The starting design is a 65-residue minibinder that lays its first two helices against a DinB superfamily protein from Bacteroidota. All structures and binding effects described here are computed estimates that experiments would have to confirm.

Target: MKQLFSSLSSQSNEIENTLLLFKQEQLTWVPETWDGIPGERFSAIEQICHIRDIETDGYHQRIQAILTENNPELASVAGYELAIQRDYKNADLKETITAFQEARKKTIAMIEAIDDEQWNRPAYFEGYGNITLRSLLHFLCSHDLEHLASLRWLLGKMG

Starting binder: SNREALALIFEYLDEMRELFQSDDLPEDELEFFARRYARYFTEYGFYDRDEAEELVLEILRGESF

Modelled complex:
């Protein structure tokens, strides 16, 4: 599991560094035609708000449930609904990055002392099926990389 | 463009392959991720679901390209 912890830490820094390449006016921009990475059609500011909230409202709740309950059912997060409810397009970039970094530190703290039995604890993840805590955290890594690819694609479209 | 997006998707999948191999993820977990990532290739219309899933699984195993 050593690589997982390294990846969770380095990916949060890569996300921050990528977002700092956007000019203020570029943070809310979306292309007229979406021929990029499949998924949510979010601007850069919406993507970092989404990543923050998936961590806090999604992964923190999911990790806690797997560690304390027997084979819990884990909910998905309604990303588009949250984007509207929490007004992502008007968020402050630096405040949002700070909140994401703190959420990632909490994630790492929650899993830092997990033993082999806990890593193998099962759950049912809505829309994905039967998983373990181990695969849930690797899924978090894939979520980071998915959004990194989307942010890099947005930069290329503007470039 | 689809070319730029595909290049980023292949780079992303290769990063996931390295992570999965470093952590020795079991085969059923690779299959789980292959089913998730197959949609990148089906949404472009070049592959059906079974073809896309097999392609991604080969990439994640280090057997392709």
């Amino acid at each position: 599991m050593k690589q997982l912890f390294s990846s969770l830490s380095s990916q949060s820094n890569e996300i921050e560094n990528t977002l700092l390449l956007f000019k203020q006016e570029q943070l809310t921009w979306v292309p007229e035609t979406w021929d990029g990475i499949p998924g949510e059609r979010f601007s850069a500011i919406e993507q970092i708000c989404h990543i923050r909230d998936i961590e806090t409202d999604g992964y923190h709740q999911r990790i806690q449930a797997i560690l304390t309950e027997n084979n819990p059912e884990l909910a998905s997060v309604a990303g588009y609904e949250l984007a509207i409810q929490r007004d992502y397009k008007n968020a402050d970039l630096k405040e949002t990055i700070t909140a994401f970094q703190e959420a990632r530190k909490k994630t790492i703290a929650m899993i830092e002392a997990i033993d082999d039995e806990q890593w193998n604890r099962p759950a049912y993840f809505e829309g994905y099926g039967n998983i373990t805590l181990r695969s849930l955290l690797h899924f978090l890594c894939s979520h980071d990389l998915e959004h990194l690819a989307s942010l890099r694609w947005l930069l290329g479209k503007m470039g | 463009s689809n070319r730029e997006a595909l290049a980023l998707i292949f780079e992303y999948l290769d990063e996931m392959r390295e992570l999965f191999q470093s952590d020795d993820l079991p085969e059923d977990e690779l299959e789980f991720f292959a089913r998730r990532y197959a949609r990148y290739f089906t949404e472009y219309g070049f592959y059906d679901r079974d073809e896309a899933e097999e392609l991604v699984l080969e990439i994640l195993r280090g057997e392709s390209f």

Binder helix 1 runs along the target helix bearing H138, S142, L145, E146 and W153. Binder helix 2 lies beside it, reaching from target Y128 and F139 to the target loop spanning W34 to P38. Each variant is made from, and compared with, the best design so far, called the parent.

According to the structural model, N2K+F33K decreases binding. Binder F33 rests against target H138 and F139, whereas the lysine bonds to target S142 and E146 in a different pose. Position 2 only grazes the target either way, so the lost aromatic contact is the likelier cause.

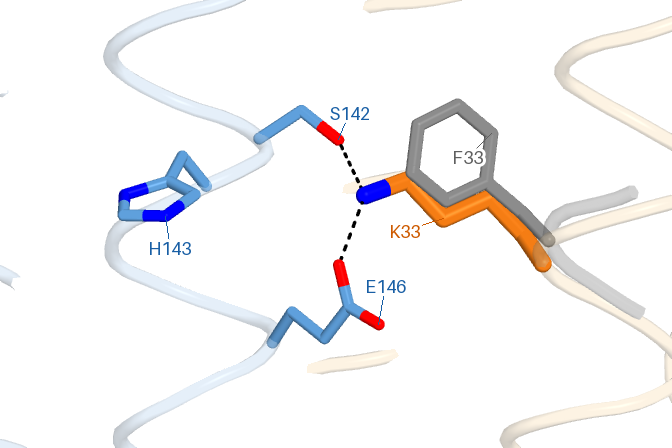
F33K near target S142, H143 and E146, with the old binder overlaid on the new pose; the old side chain is gray, the new one orange and target residues blue. Each close-up shows one of several predicted models, with close polar atoms joined by dashes; the description keeps to bonds found in a majority of the models.

By the model's reckoning, the D23L variant is a stronger binder than the parent. The aspartate, at the end of helix 1, hydrogen-bonds to target H138 and the L4 backbone. Leucine instead nestles among target Q3, L4, H138 and C141, and the pose shifts. Covering this partly nonpolar patch probably pays better than burying a charge there. D23L is carried forward.

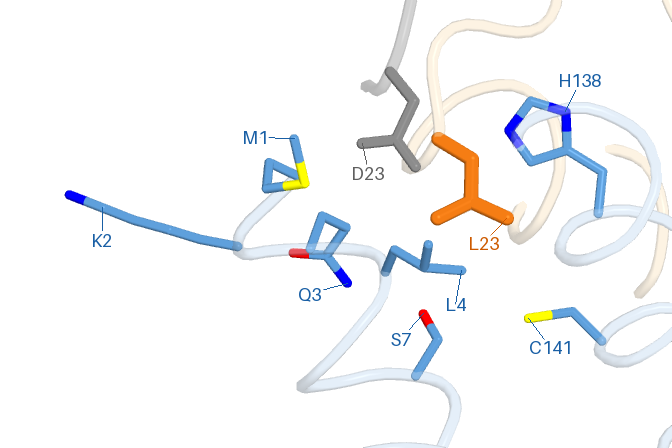
D23L with target Q3, L4, H138 and C141.

For I9F+E43Q against the parent, predicted binding favors the parent by a wide margin. Binder I9 touches target I37, but phenylalanine finds no steady partner. Q43 keeps the glutamate's contact with target P38 and adds a hydrogen bond to the G36 backbone. Either swap could be responsible.

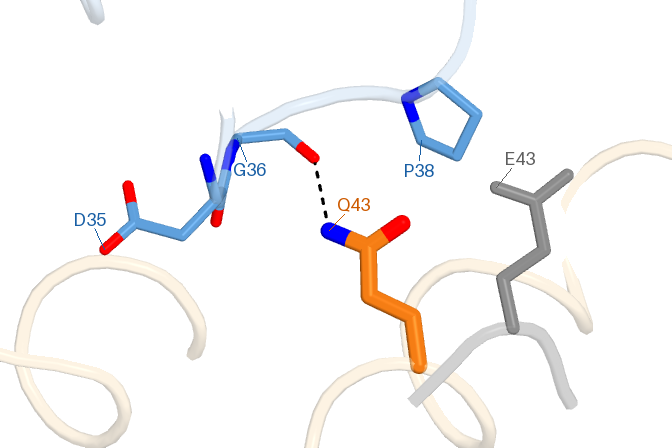
E43Q with target D35, G36 and P38.

The S22A+R36F variant is predicted to engage the target far less strongly than the parent. Binder F36 leans on target Y128 but cannot replace the arginine's salt bridge to target E146, and A22 retains little of the serine's contact with target Q3. The lost charge pair is a plausible cause, though it is not isolated.

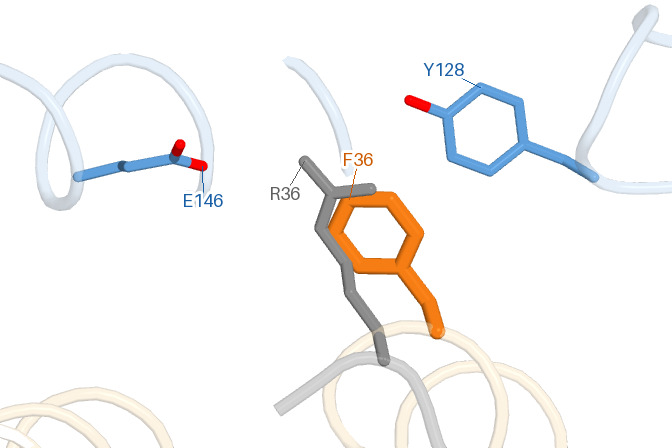
R36F with target Y128 and E146.

After Y40P, the binder likely binds much more loosely. The tyrosine covers target I37 and P38, while proline reaches only G36, and binder E43 and Y44 also lose contacts with that loop. Proline lacks a backbone NH and probably distorts helix 2, besides removing the broad ring.

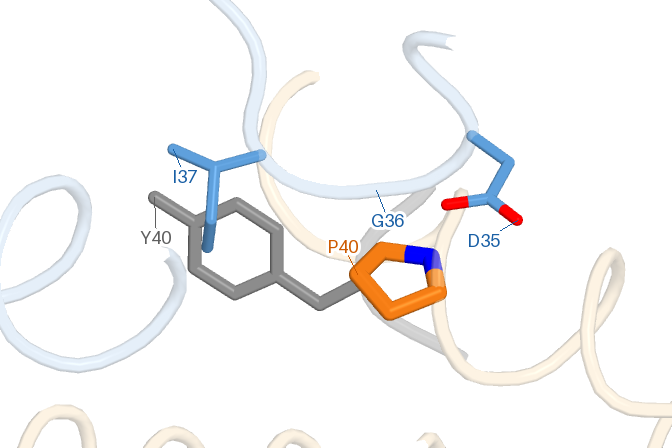
Y40P overlaid on the new pose, with target D35, G36 and I37.

The structural model indicates that F32I+R36K increases binding. Binder I32 touches target Y128 and F139, as the phenylalanine did. K36 preserves the salt bridge to target E146 and also lies against Y128 and hydrogen-bonds to it. Lysine seems well suited to spanning the acid and the ring, but the swaps share the credit, and both are kept.

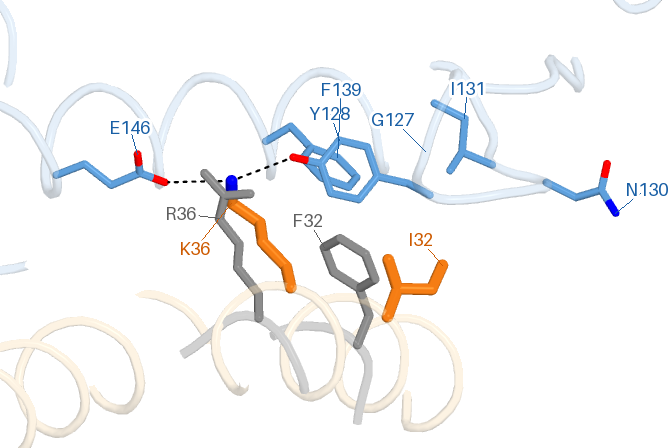
F32I+R36K with target Y128, F139 and E146.

As modelled, the K36H variant is a far weaker binder than the parent. Histidine still touches target Y128 but loses the hydrogen bond to it and the salt bridge to target E146. Binder R39 picks up that acid, apparently without compensating. Position 36 seems to need a long, positively charged side chain, and histidine is shorter and mostly neutral.

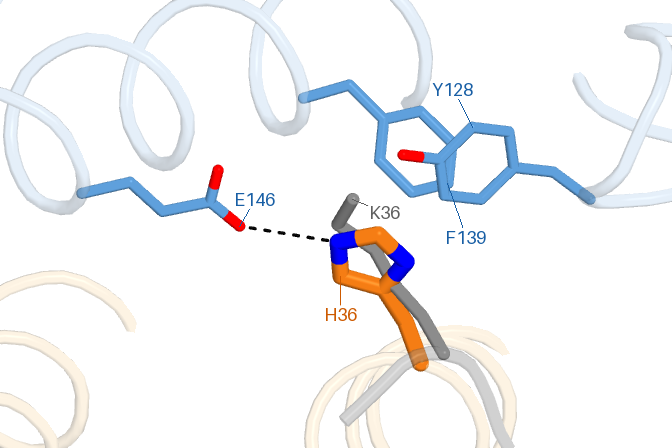
K36H with target Y128, F139 and E146.

Comparing E43W with the parent, the predicted advantage lies heavily with the parent. Tryptophan keeps the contact with target P38 and gains a hydrogen bond to the G36 backbone, while binder I9 loses touch with P38. These contacts do not explain so large a drop. Both this variant and the one containing E43Q remove a negative charge, which may matter.

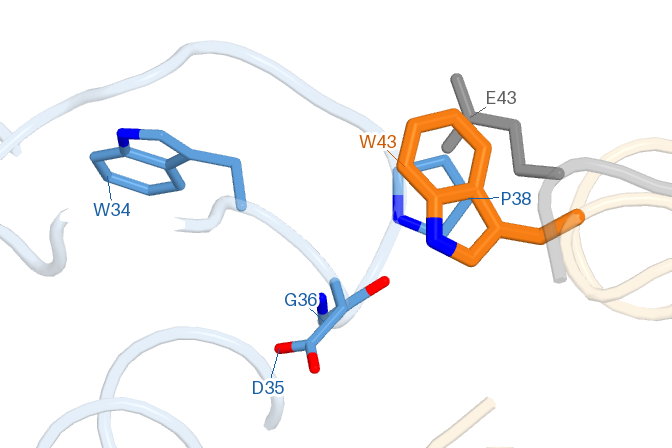
E43W overlaid on the new pose, with target W34, D35, G36 and P38.

The M16I+L19V variant is expected to hold the target much less firmly than the parent. Binder I16 retains the methionine's contacts with target S142 and L145, but V19 loses the leucine's contact with target C141 and only brushes L145. Valine may be too short here, and both new residues are beta-branched, which suits a helix less well.

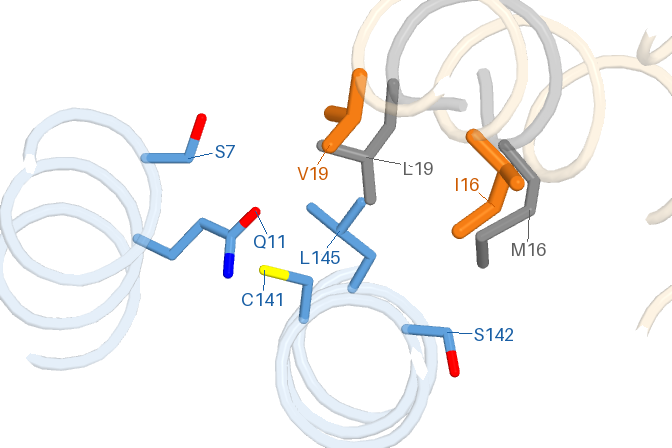
M16I+L19V with target C141, S142 and L145.

With L19V+Y44V, binding is likely much looser. This time binder V19 reaches target C141 but not L145, again suggesting that valine cannot span both. V44 gives up the tyrosine's hydrogen bond to the target G36 backbone and its contact with P38. Each shortening could contribute.

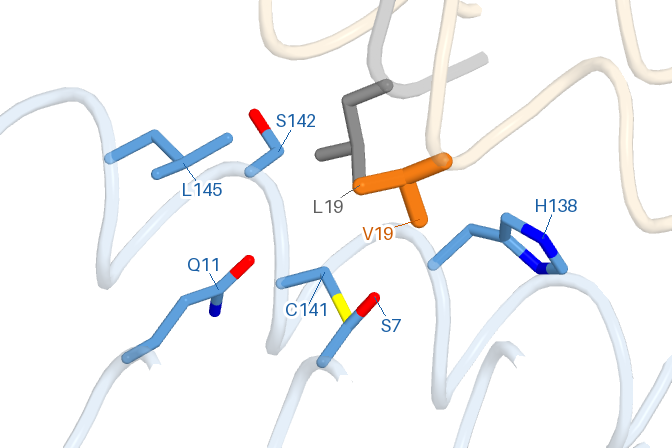
L19V with target C141, S142 and L145.

According to the model, L8F+L23D sharply decreases binding. Binder F8 extends the leucine's contact with target W153 to A149 and R152. D23 restores a hydrogen bond to target H138 but abandons L4 and C141. Since it undoes an earlier gain, the aspartate is the main suspect.

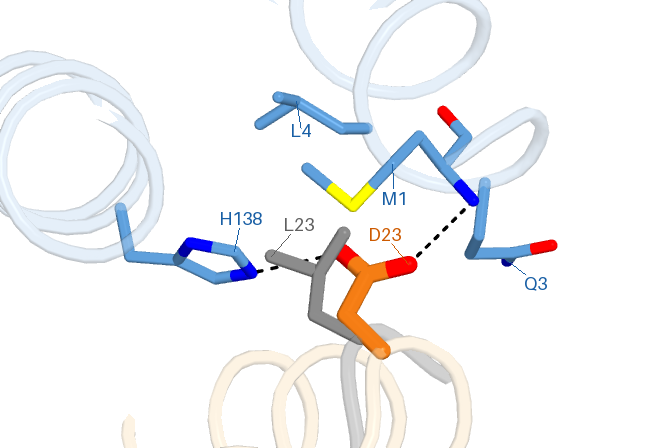
L23D overlaid on the new pose, with target M1, Q3, L4 and H138.

By the model's estimate, the L8F+E27D variant is about as good a binder as the parent. The ring at position 8 touches target I37 and A149 as well as W153, and position 27 has no steady contact before or after. Phenylalanine thus seems tolerated, which points further to L23D in the previous variant. The parent is retained.

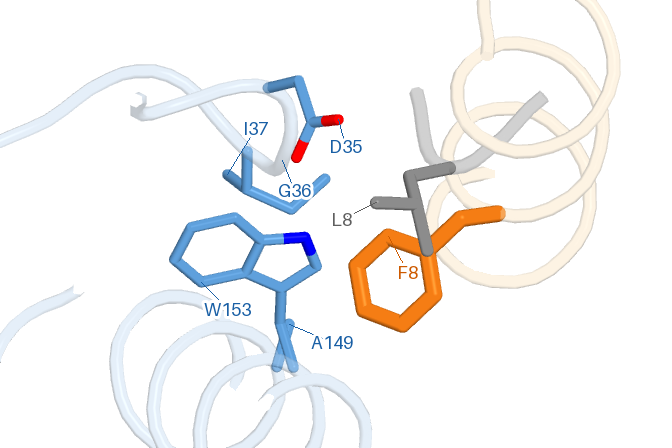
L8F with target I37, A149 and W153.

Between L23D+Y44V and the parent, predicted binding strongly favors the parent. Binder D23 again trades nonpolar contact for hydrogen bonds, to target H138 and the M1 backbone, and V44 again loses hold of the target loop. Both ends of the interface are disturbed, so the share due to Y44V is uncertain.

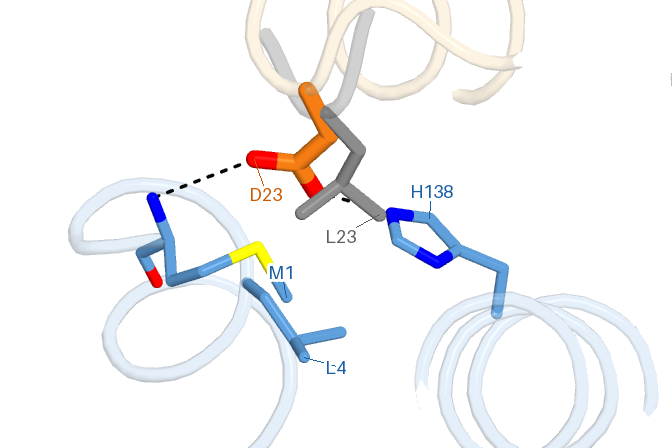
L23D overlaid on the new pose, with target M1, L4 and H138.

The Y12L+E58K variant is predicted to engage the target more strongly than the parent. Binder L12 meets the same target residues as the tyrosine: I37, L145, E146 and A149. A compact side chain without a hydroxyl may fit this largely nonpolar site better. Position 58, in helix 3, makes no steady contact but could act through overall charge, so neither swap earns sole credit. Both are carried forward.

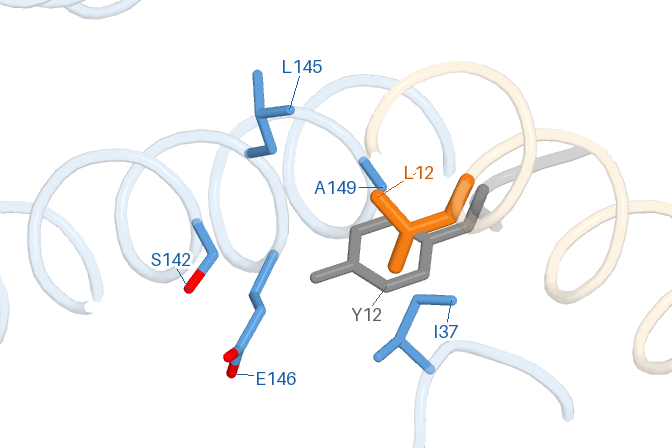
Y12L with target I37, L145, E146 and A149.

After I9M+L12H, the binder likely binds far more loosely. The pose shifts, and binder M9, replacing an isoleucine that only skimmed target I37, reaches A149 and W153. H12 leaves target I37 and hydrogen-bonds to R152 and the L145 backbone. A polar ring may sit poorly in this site, although methionine could also drive the shift.

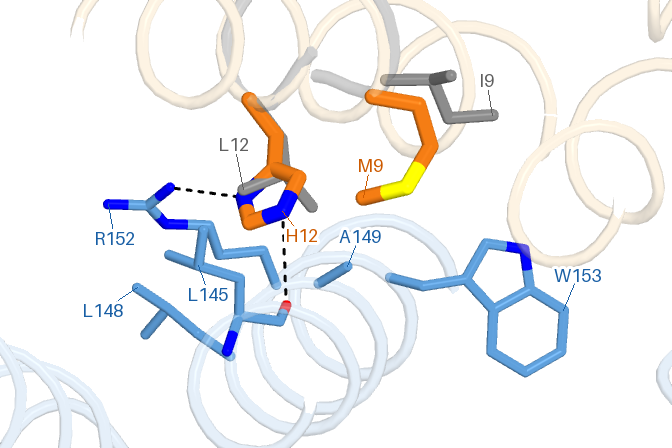
I9M+L12H with target L145, L148, A149, R152 and W153.

In the structural model, E15L+M16D greatly decreases binding. No reliable pose emerges, so the new contacts are unknown. In the parent, binder E15 pairs with target R152, and M16 lies against target S142 and L145. The swaps remove that salt bridge and put a charge where a nonpolar side chain sat, and either could be damaging.

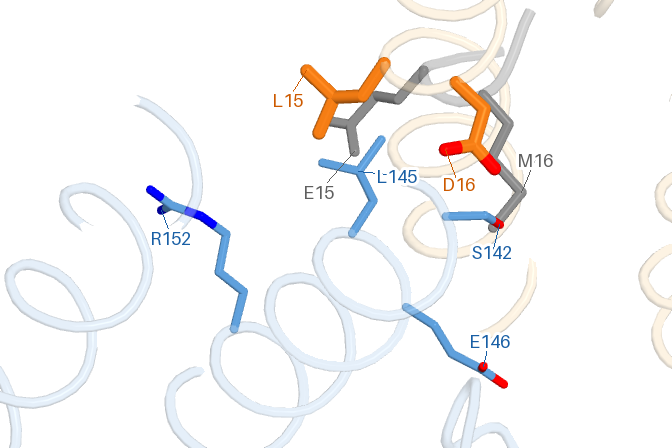
E15L+M16D with target S142, L145, E146 and R152.

By the model's reckoning, the L12F+Y40F variant binds about as well as the parent. Binder F12 keeps contact with target I37, L145 and E146, though not A149. F40 still covers target I37 and P38 and touches E146 without the tyrosine's hydrogen bond. Unless the swaps offset each other, that hydroxyl is dispensable. The parent stands.

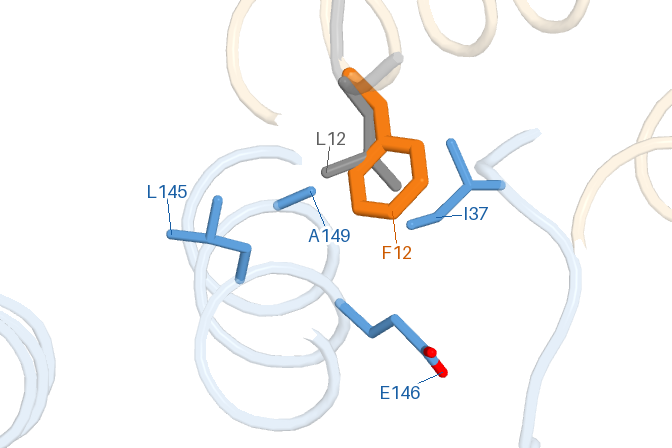
L12F with target I37, L145, E146 and A149.

The best design overall is the starting binder with Y12L+D23L+F32I+R36K+E58K. It has a confidently modelled interface and is predicted to bind far better than the start.

Final binder: SNREALALIFELLDEMRELFQSLDLPEDELEIFARKYARYFTEYGFYDRDEAEELVLKILRGESF

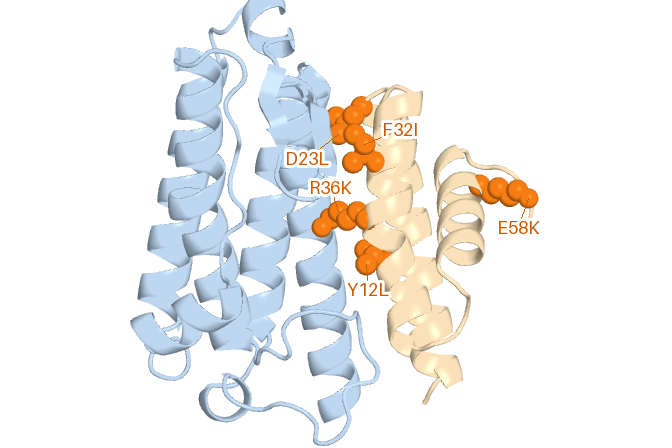
The final complex, with the target pale blue, the binder pale orange and side chains that differ from the start as orange spheres.

For this target, the predictions favor a nonpolar stripe along binder helix 1: leucine or phenylalanine at 8 and 12 facing target W153, I37 and L145, methionine at 16, and leucines at 19 and 23 facing target L145, C141, L4 and H138. Binder E15 flanks the stripe and pairs with target R152. On helix 2, they favor I32 and F33 over target F139, a lysine at 36 linking target Y128 and E146, and an aromatic ring at 40, with E43 and Y44 retained against the target loop around P38.

They disfavor aspartate at 23, histidine at 36, proline at 40 and tryptophan at 43. On the less certain evidence of paired swaps, it also seems best to avoid polar or charged residues at 12, 16 and 33, and valine at 19 or 44. New hydrogen bonds often accompany weaker predicted binding here, so they are a poor reason to give up a nonpolar fit or the salt bridge at position 36.